# Mutations in a minibinder against a PsbP C-terminal domain-containing protein

The target was a PsbP C-terminal domain-containing protein from a Rhodanobacteraceae bacterium.

Target sequence: MKATARQFVFMTTLILLAALATPPVRAGGLTQVFYPSQDDTQFTVDVPSDWTLTPQGEEGAEDYFEVEGPNGLELSFRVVPGADIDAAVKDHIAYLKENFTDITLGESKETRINGMDAIILPAKGKDEEGVARDFGAGWFQLGGGAVGELWYNVDVSDSAGTAAAVAVLNSLKMP

Starting 65-residue binder: MSKKKYGFSEEDVREYLKKKGIDPDDQDNVLDYAAIFIALAFRYRTKNGSYSFYFDDDDIFFKFN

Structure prediction before any mutation:
């Protein structure tokens, strides 16, 4: 079995992800993440402070970070290397094929998130344990021609987790 | 006549596959071509500020400029 798409896209560990491991805690139970770092911020996202934030710089080619919420809720975010949208979307589809079964695509959604043009590709399928998931990726326009990427994965029966994931995604913004 | 859309569905991809003689019942084809659609749409949207998918009888259009 091939490694996950995250492993395929990460080839180096970057020290900048270690700097994200301890972002400032904001009032109201949210933590604002500055990515890739506070000194070089391409975007911010607000996540519940009690979620698990995992700095990533492992094998795979690109840096990203991951947050885990209740009931296996997972989100991740990165800056697409070289703004190569073709490679990013192809890698996303390869990841889906390797990690899910019974995959169906939802309607793509062209939207704007806090001033950033974005396209979301939602999907449904079963994970390796047979659990029905709602998942997807999105790509959003950053400054300087850079491209951001988001990933979400939530149990189809977890309406609170779905609402929380939506709130996190809607908090994405450029500084 | 073209039909203006602001996104695509799985059925839109299957319809495109049919027109191109590619097996629309092979889900791997559907996923692969959805990736192509997203990448084209993202580049066009971000480069030109606005666009729409157009599906006509023969092909998919992106209006450039």
């Amino acid at each position: 079995m091939k490694a996950t798409a995250r492993q395929f896209v990460f080839m180096t560990t970057l020290i900048l992800l270690a700097a994200l491991a301890t972002p400032p805690v904001r009032a109201g139970g949210l933590t604002q993440v500055f990515y890739p770092s506070q000194d070089d911020t391409q975007f911010t996202v607000d996540v519940p402070s009690d979620w698990t934030l995992t700095p990533q710089g492992e094998e795979g080619a690109e840096d990203y970070f991951e947050v885990e919420g209740p009931n296996g809720l997972e989100l991740s975010f990165r800056v697409v290397p070289g703004a190569d949208i073709d490679a990013a979307v192809k890698d996303h589809i390869a990841y889906l094929k390797e990690n899910f079964t019974d995959i169906t695509l939802g309607e793509s959604k062209e939207t704007r998130i806090n001033g950033m043009d974005a396209i979301i590709l939602p999907a449904k399928g079963k994970d390796e344990e047979g659990v029905a998931r709602d998942f997807g990726a999105g790509w959003f326009q950053l400054g300087g021609g850079a491209v951001g990427e988001l990933w979400y994965n939530v149990d189809v029966s977890d309406s609170a987790g779905t609402a929380a994931a939506v709130a996190v995604l809607n908090s994405l913004k450029m500084p | 006549m073209s039909k203006k859309k602001y996104g695509f569905s799985e059925e839109d991809v299957r319809e495109y596959l049919k027109k191109k003689g590619i097996d629309p019942d092979d889900q791997d084809n559907v996923l692969d071509y959805a990736a192509i659609f997203i990448a084209l749409a993202f580049r066009y949207r971000t480069k030109n500020g606005s666009y729409s998918f157009y599906f006509d009888d023969d092909d998919i259009f992106f209006k450039f400029n």

The site spanned a target helix (Ile85 to Lys97), an exposed strand (Ser108 to Ile113) and a hydrophobic sheet surface including Ile119, Leu121 and Trp139. The binder laid its first strand beside target Ser108 and its second helix across the sheet. Below, residues numbered up to 65 are the binder's, and higher numbers are the target's. All structures and binding changes were computed, and none was measured in the laboratory.

## Gly7→Val/Ile38→Val/Arg45→Leu

Gly7 grazed target Ser108, Ile38 rested on Val89, Leu121 and Trp139, and Arg45 formed salt bridges with Glu110 and Asp117. The mutant was predicted to rank above the starting binder and became the best design so far.

Val7 made a backbone hydrogen bond with Ser108 and lay along Ser108 to Glu110. Val38 added Ile119, and Leu45 packed against Glu110 and Asp117 to Ile119. Valine's preference for strands may have steadied the pairing, although the three contributions could not be separated.

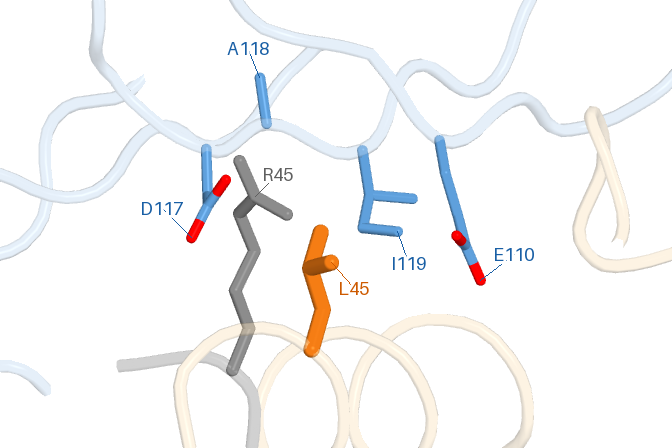
Arg45→Leu near target Glu110, Asp117 and Ile119, with the old binder laid onto the new pose, the old side chain gray, the new one orange and target residues blue. Here and below, any dashes link polar atoms that lie close in one sampled model; only those that persist from model to model count as bonds in the text.

## Ala35→Leu/Phe42→Ala/Asn48→Gln

Ala35 touched target Val89 and Ile93, Phe42 filled a pocket lined by Ile85, Ile119, Trp139, Phe140, Gln141 and Val147, and Asn48 had no stable partner. The predicted consequence was greatly weakened binding.

Ala42 retained only Ile85, the pose shifted, and Val7 lost its pairing with Ser108. Leu35 reached His92 and Leu121, and Gln48 bonded to the Ala83 backbone, but these gains probably could not offset an emptied pocket.

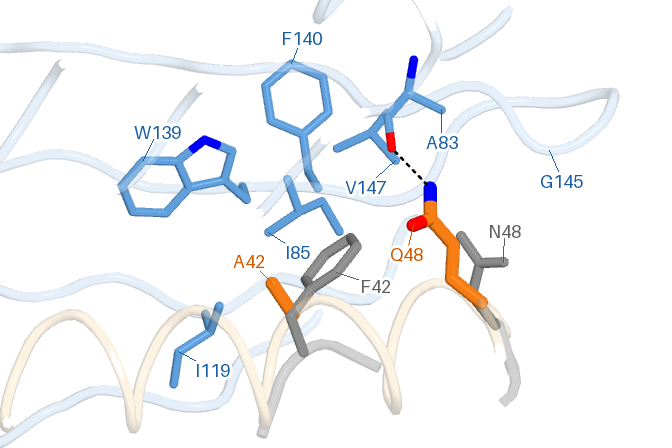
Phe42→Ala and Asn48→Gln with target Ala83, Ile85, Ile119 and Trp139.

## Tyr6→Lys/Ile36→Lys/Thr46→Lys

Tyr6 brushed target Glu107 to Lys109, Ile36 had no lasting contact, and Thr46 hydrogen-bonded to Gln141. Adding the three lysines was expected to leave binding about the same, and they were not retained.

Lys6 rested against Glu107, while Lys36 and Lys46 engaged nothing consistently. The bond from Thr46 therefore appeared dispensable.

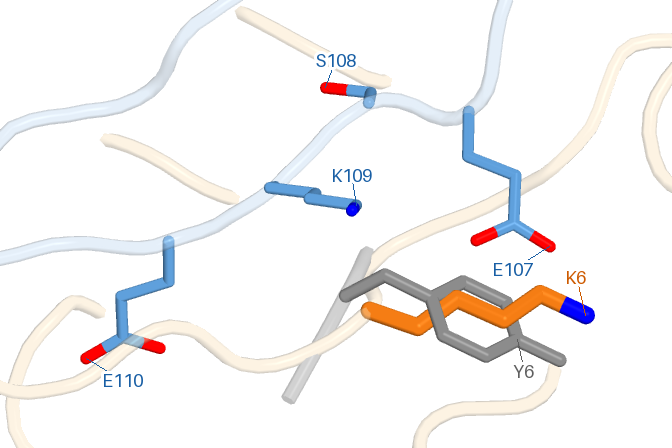
Tyr6→Lys beside target Glu107 to Glu110.

## Asp28→Glu/Ala34→Phe/Ala39→Tyr

Asp28 lay against target Lys97, Ala34 just reached Leu105, and Ala39 sat on Ile85 and Asp86. For this mutant, the predicted strength of binding shrank sharply.

No reliable pose emerged, so new contacts could not be assigned. Two aromatic rings in place of methyl groups may have kept the binder's helix from seating.

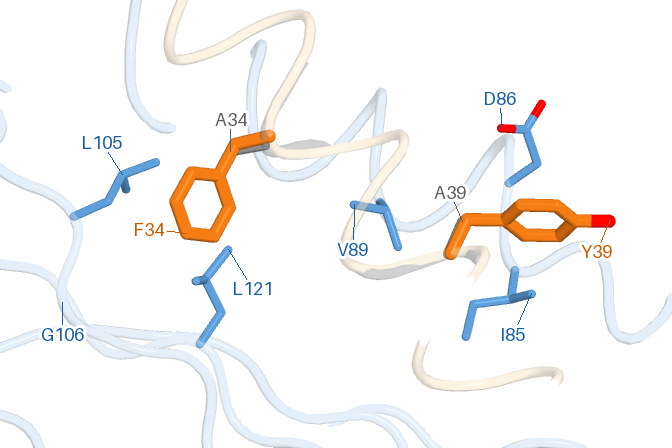
Ala39→Tyr and Ala34→Phe with target Ile85, Asp86, Leu105 and Leu121.

## Tyr6→Trp/Ala35→Phe/Phe64→Asp

Tyr6 skirted the target strand, Ala35 met Val89 and Ile93, and Phe64 had no stable target contact. Predicted affinity worsened.

Phe35 extended to His92, Leu96, Leu121 and Trp139, Trp6 made a backbone bond to Ser108, and Asp64 stayed unengaged. Val7 again lost its pairing, suggesting that extra bulk on the helix disturbed the strand despite adding hydrophobic contact.

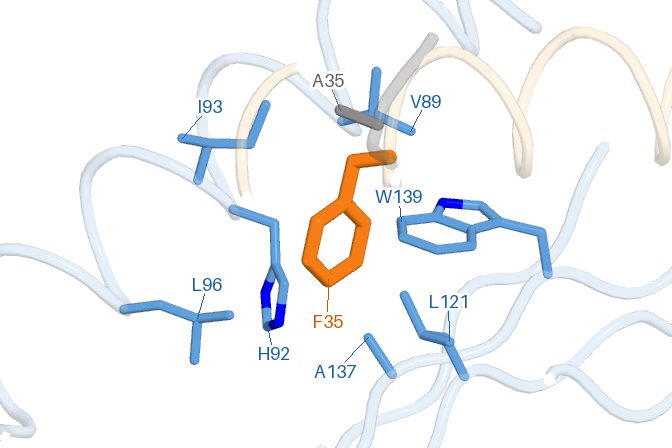
Ala35→Phe among target Val89, His92, Ile93, Leu96 and Trp139.

## Ser9→Pro/Gln27→Ala/Asp32→Phe

Ser9 grazed target Glu107, Gln27 hydrogen-bonded to the Ile103 backbone, and Asp32 formed a salt bridge with Lys97. With these mutations, the binder was predicted to rank far below the best design so far.

It adopted a different pose in which none of the new residues held the target. The lost polar links may have helped orient the helix, and proline may also have strained the loop after the strand.

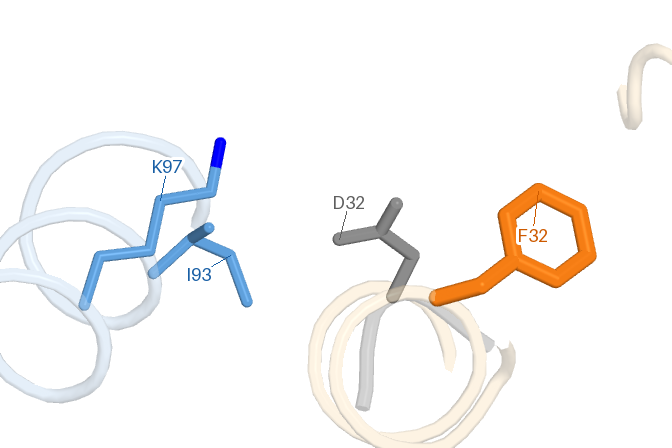
Asp32→Phe near target Ile93 and Lys97.

## Ala35→Arg/Ala39→Met/Phe42→Ser

Both alanines faced the target helix, and Phe42 occupied the pocket around Trp139. The modelled consequence was a large loss of binding.

Arg35 formed a salt bridge with Asp86 and Met39 stayed on Ile85 and Asp86, but Ser42 touched only Ile85. The pose shifted and Leu31 left Ile93. As with alanine, a small residue at position 42 probably left the pocket unfilled.

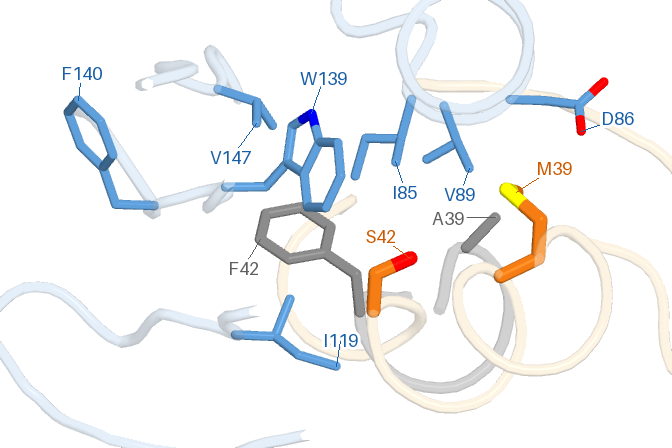
Phe42→Ser and Ala39→Met with target Ile85, Asp86, Ile119 and Trp139.

## Gln27→Thr/Leu31→Trp/Ala35→Phe

Gln27 held the target's Ile103 backbone, Leu31 nestled among Ile93, Lys97, Ile103 and Leu105, and Ala35 lay one turn along. Adding these mutations was expected to make binding far weaker.

The complex could not be placed with confidence. Phe35 had allowed a pose earlier, so further crowding by Trp31 or the shorter Thr27 may have compounded the problem.

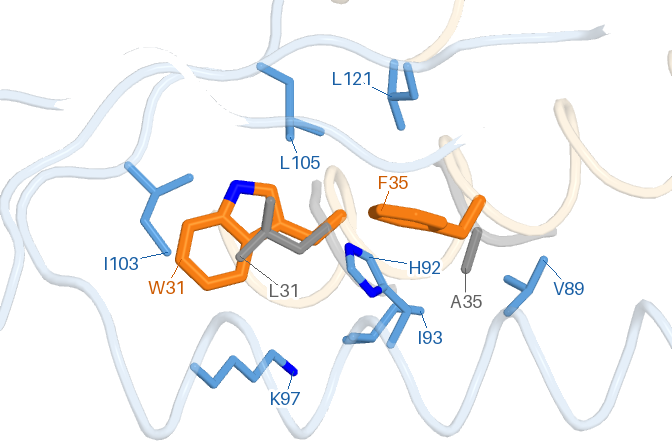
Leu31→Trp and Ala35→Phe with target Val89, Ile93, Lys97 and Leu105.

## Ala35→Gln/Ala39→Ile/Arg43→Met

The alanines covered target Ile85, Asp86, Val89 and Ile93, while Arg43 touched Ile85 and formed a salt bridge with Asp86. Computed binding strength fell steeply for this mutant.

Gln35 met Val89 and Lys90, Ile39 met Asp86 and Val89, and Met43 disengaged. Leu31 lost Ile93 and Val7 lost Ser108. Larger side chains probably pried the helices apart just as the salt bridge was removed.

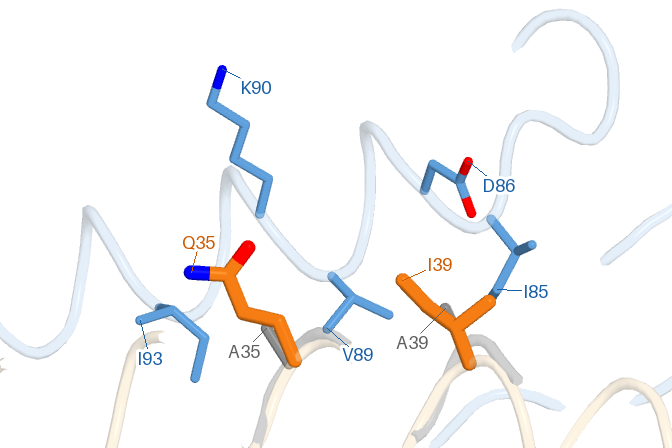
Ala35→Gln and Ala39→Ile against target Asp86, Val89 and Lys90.

## Lys5→Arg/Ala35→Ile/Leu45→Asn

Lys5 brushed target Lys109 and Glu110, Ala35 touched Val89 and Ile93, and Leu45 covered Glu110 and Asp117 to Ile119. Predicted affinity was much worse.

Arg5 and Asn45 contacted only Glu110. Ile35 added Lys90, but Leu31 and Val7 slipped as in the previous mutant. Both bulk at position 35 and lost nonpolar cover over Ile119 were plausible causes.

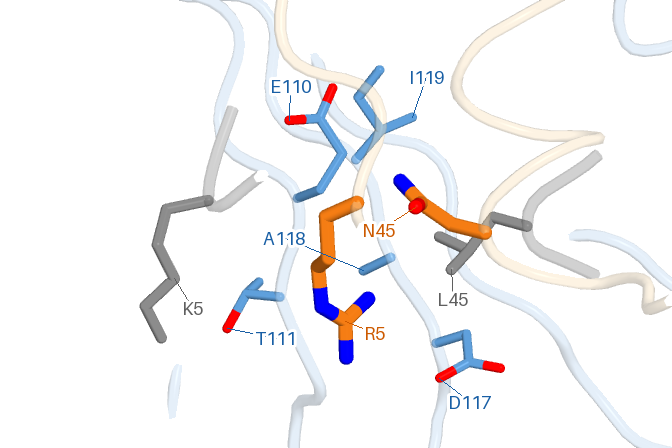
Leu45→Asn and Lys5→Arg near target Glu110, Asp117 and Ile119.

## Lys3→Glu/Lys4→Leu/Tyr44→Leu

Lys4 only grazed target Glu110, and neither Lys3 nor Tyr44 had a stable partner. The mutant was predicted to rank above the best design so far and replaced it, keeping the earlier Val7, Val38 and Leu45.

Leu4 packed on Lys109 and Thr111, and Ser2 gained hydrogen bonds to Thr111. Glu3 made only glancing contact and Leu44 none. Removing positive charge near Lys109 and adding a nonpolar side chain may have let the N-terminus settle along the target strand.

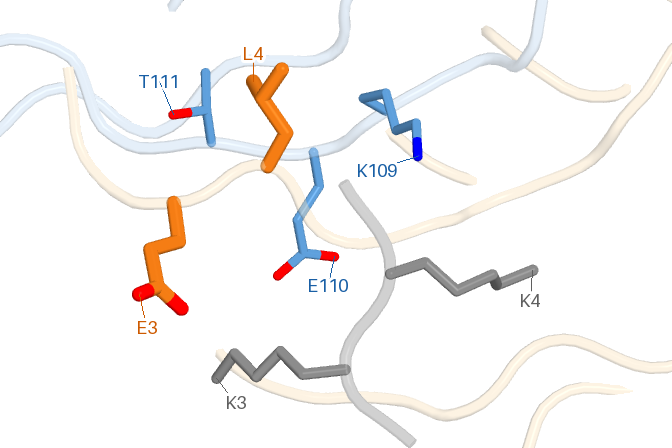
Lys4→Leu and Lys3→Glu beside target Lys109 to Thr111, with the old binder laid onto the new pose.

## Leu31→Met/Ala34→Trp/Leu45→Arg

Leu31 sat between target Ile93 and Leu105, Ala34 just reached Leu105, and Leu45 lay on Glu110, Asp117 and Ile119. The predicted consequence was severely weakened binding.

Met31 added Leu96, and Trp34 spread over Leu105 to Glu107 and Leu121, apparently displacing Phe8 from Leu121. Arg45 restored the original salt bridges but left Ile119 and approached the like-charged Arg112. Crowding and repulsion may both have contributed.

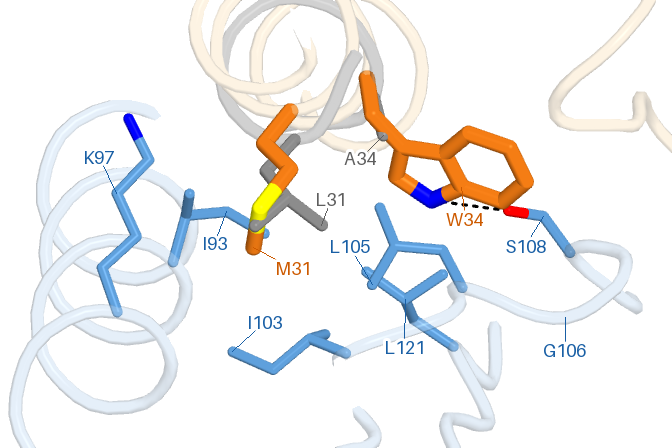
Leu31→Met and Ala34→Trp with target Ile93, Leu105 and Leu121.

## Val7→Ser/Gln27→Tyr/Phe42→Tyr

Val7 paired with target Ser108, Gln27 bonded to Ile103, and Phe42 filled its pocket. Adding these mutations was expected to make binding much weaker.

Tyr42 stayed in the pocket and bonded to the Gln141 backbone, while Tyr27 touched Ile103 without the hydrogen bond. Ser7 lost the pairing, and Met1 and Ser2 lost contacts with Thr111. The loosened strand seemed the likelier cause, though a cost from burying the Tyr42 hydroxyl could not be excluded.

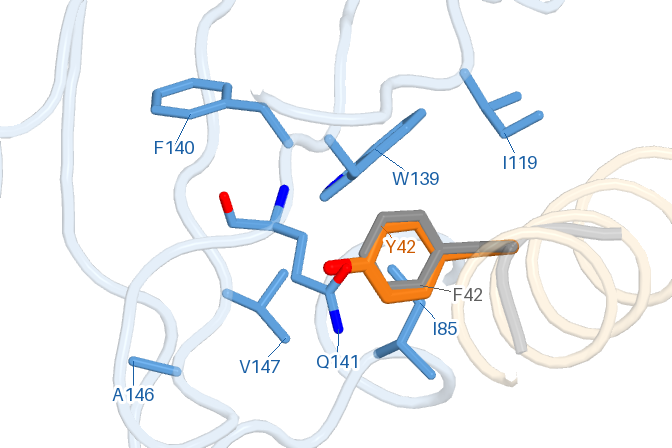
Phe42→Tyr among target Ile85, Ile119, Trp139 and Gln141.

## Glu3→Thr/Tyr6→Trp/Thr46→Asn

Glu3 brushed target Glu110 and Thr111, Tyr6 rested on Glu107, and Thr46 touched Gln141. For this mutant, predicted binding strength declined.

Trp6 kept Glu107 and Asn46 hydrogen-bonded to Gln141. Thr3 made a backbone bond to Thr111 while Ser2 lost its bonds there, suggesting a less favorable placement of the N-terminus. The contacts offered little further explanation.

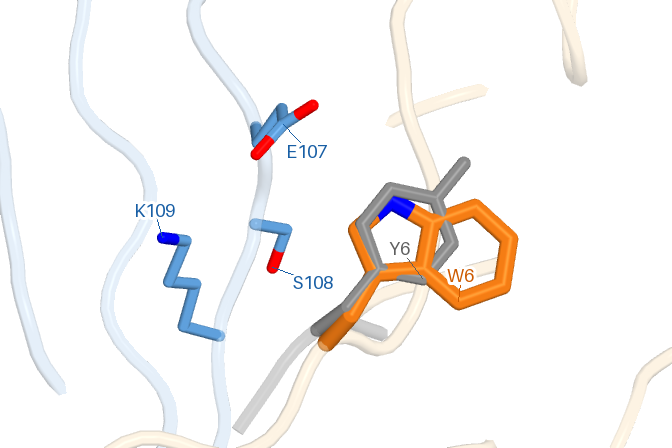
Tyr6→Trp beside target Glu107 to Lys109.

## Val7→His/Asp32→Glu/Phe42→Trp

Val7 lay along target Ser108 to Glu110, Asp32 paired with Lys97, and Phe42 sat against Trp139 and its neighbors. Modelled affinity worsened.

Glu32 preserved the salt bridge, and Trp42 reached the same pocket residues as phenylalanine. His7, however, scarcely met the strand, and Met1 lost Thr111 and Ile113. This resemblance to the Ser7 mutant pointed toward position 7.

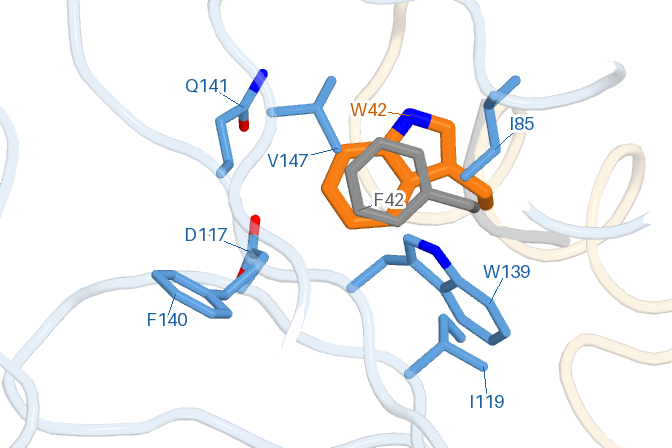
Phe42→Trp among target Ile85, Ile119, Trp139 and Val147.

## Met1→Asp/Leu4→Phe/Ala41→Ser

Met1 packed on target Thr111 and Ile113 and made a backbone bond to Asn170. Leu4 covered Lys109 and Thr111, and Ala41 grazed Ile119. The mutant was predicted to rank below the best design so far.

Phe4 and Ser41 matched their predecessors' contacts, but Asp1 detached and Ser2 lost bonds to Thr111 and Arg112. Methionine had probably helped pin the terminus through nonpolar contact that aspartate could not supply.

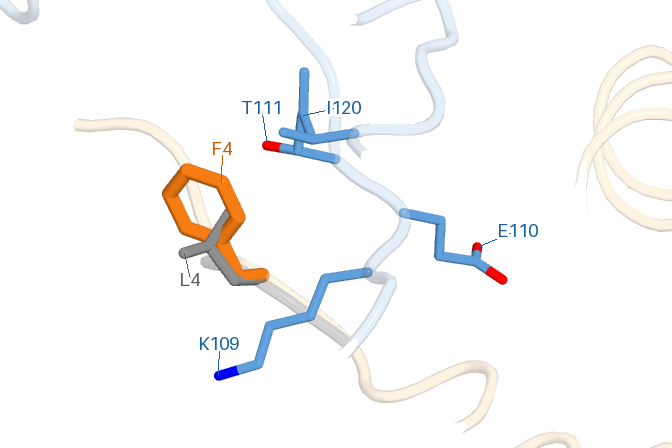
Leu4→Phe near target Lys109 and Thr111.

## Tyr6→Ala/Val7→Glu/Ala34→Val

Tyr6 touched target Glu107, Val7 paired with Ser108, and Ala34 sat at the edge of Leu105. The computed consequence was greatly weakened binding.

Ala6 and Glu7 bonded to Glu110, and Val34 contacted Leu105 and Leu121. Glu7 lost the Ser108 pairing and lay near the like-charged Glu107, while Met1 again left Thr111 and Ile113. Repulsion probably added to the disruption seen with each replacement of Val7.

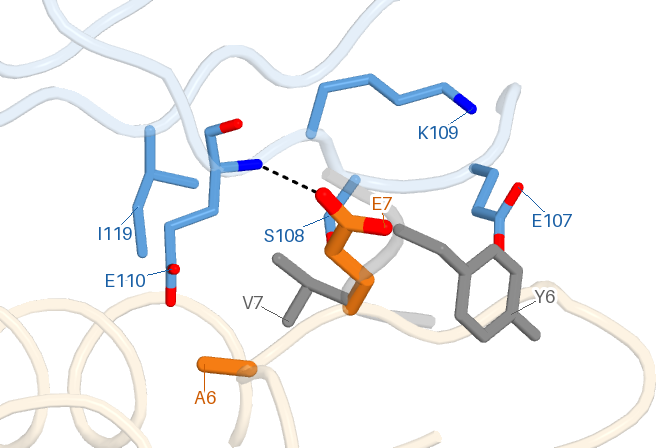
Val7→Glu and Tyr6→Ala along target Glu107 to Glu110.

## Glu10→Asp/Gln27→Leu/Ala39→Arg

Glu10 and Gln27 hydrogen-bonded to the target backbone at Leu105 and Ile103, respectively, and Ala39 sat on Ile85 and Asp86. Adding these mutations was expected to make binding weaker.

The shorter Asp10 and nonpolar Leu27 both lost their bonds. Arg39 gained a salt bridge with Asp86 but approached Lys90, and Ala35 left Val89. The new charge pair apparently did not repay these losses.

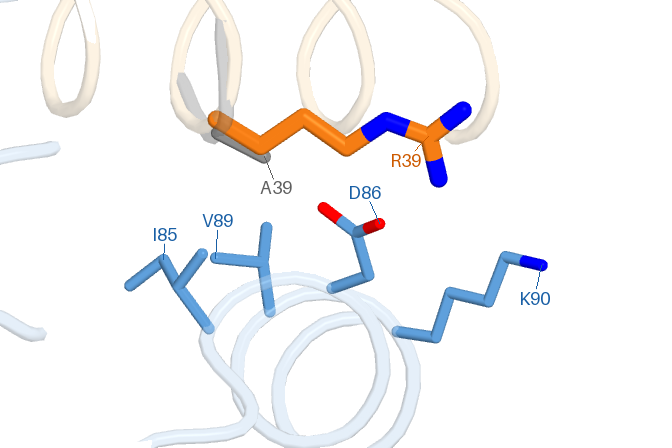
Ala39→Arg near target Ile85, Asp86 and Lys90.

## The final design

The best design overall carried Lys3→Glu/Lys4→Leu/Gly7→Val/Ile38→Val/Tyr44→Leu/Arg45→Leu. It was predicted to bind far better than the starting binder, with a confidently modelled interface.

Final sequence: MSELKYVFSEEDVREYLKKKGIDPDDQDNVLDYAAIFVALAFRLLTKNGSYSFYFDDDDIFFKFN

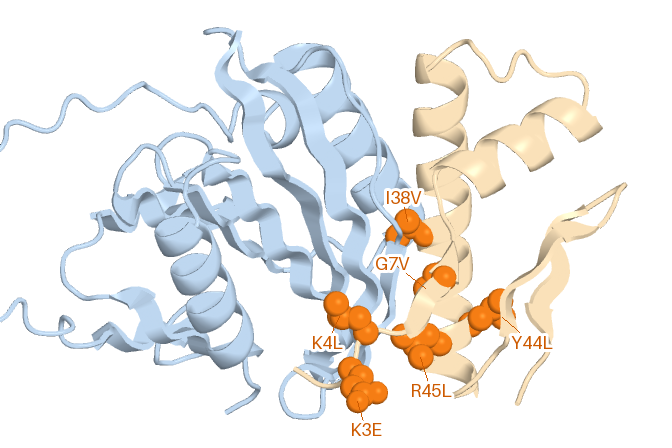
The whole final complex, with the target pale blue, the binder pale orange and side chains that differ from the start as orange spheres.

## What this target wants from a binder

Because mutations came in groups, preferences at single positions remained inferences. The predictions favored a binder strand paired with target Ser108 to Glu110, with valine at position 7 rather than a polar or acidic residue. Met1, Ser2 and Leu4 extended that contact toward Ile113.

On the binder's helix, the predictions favored an aromatic residue at position 42, with phenylalanine the best supported, flanked by aliphatic Leu31, Val38 and Leu45. Alanine was favored at positions 34, 35 and 39, where every mutant with a larger side chain was predicted to bind less well. At the rim, the favored design kept backbone-directed hydrogen bonds from Glu10 and Gln27, and salt bridges from Asp32 to target Lys97 and Arg43 to target Asp86.

The predictions argued against emptying the Trp139 pocket, placing like charges together, and adding bulk that gained local contacts while loosening the strand pairing.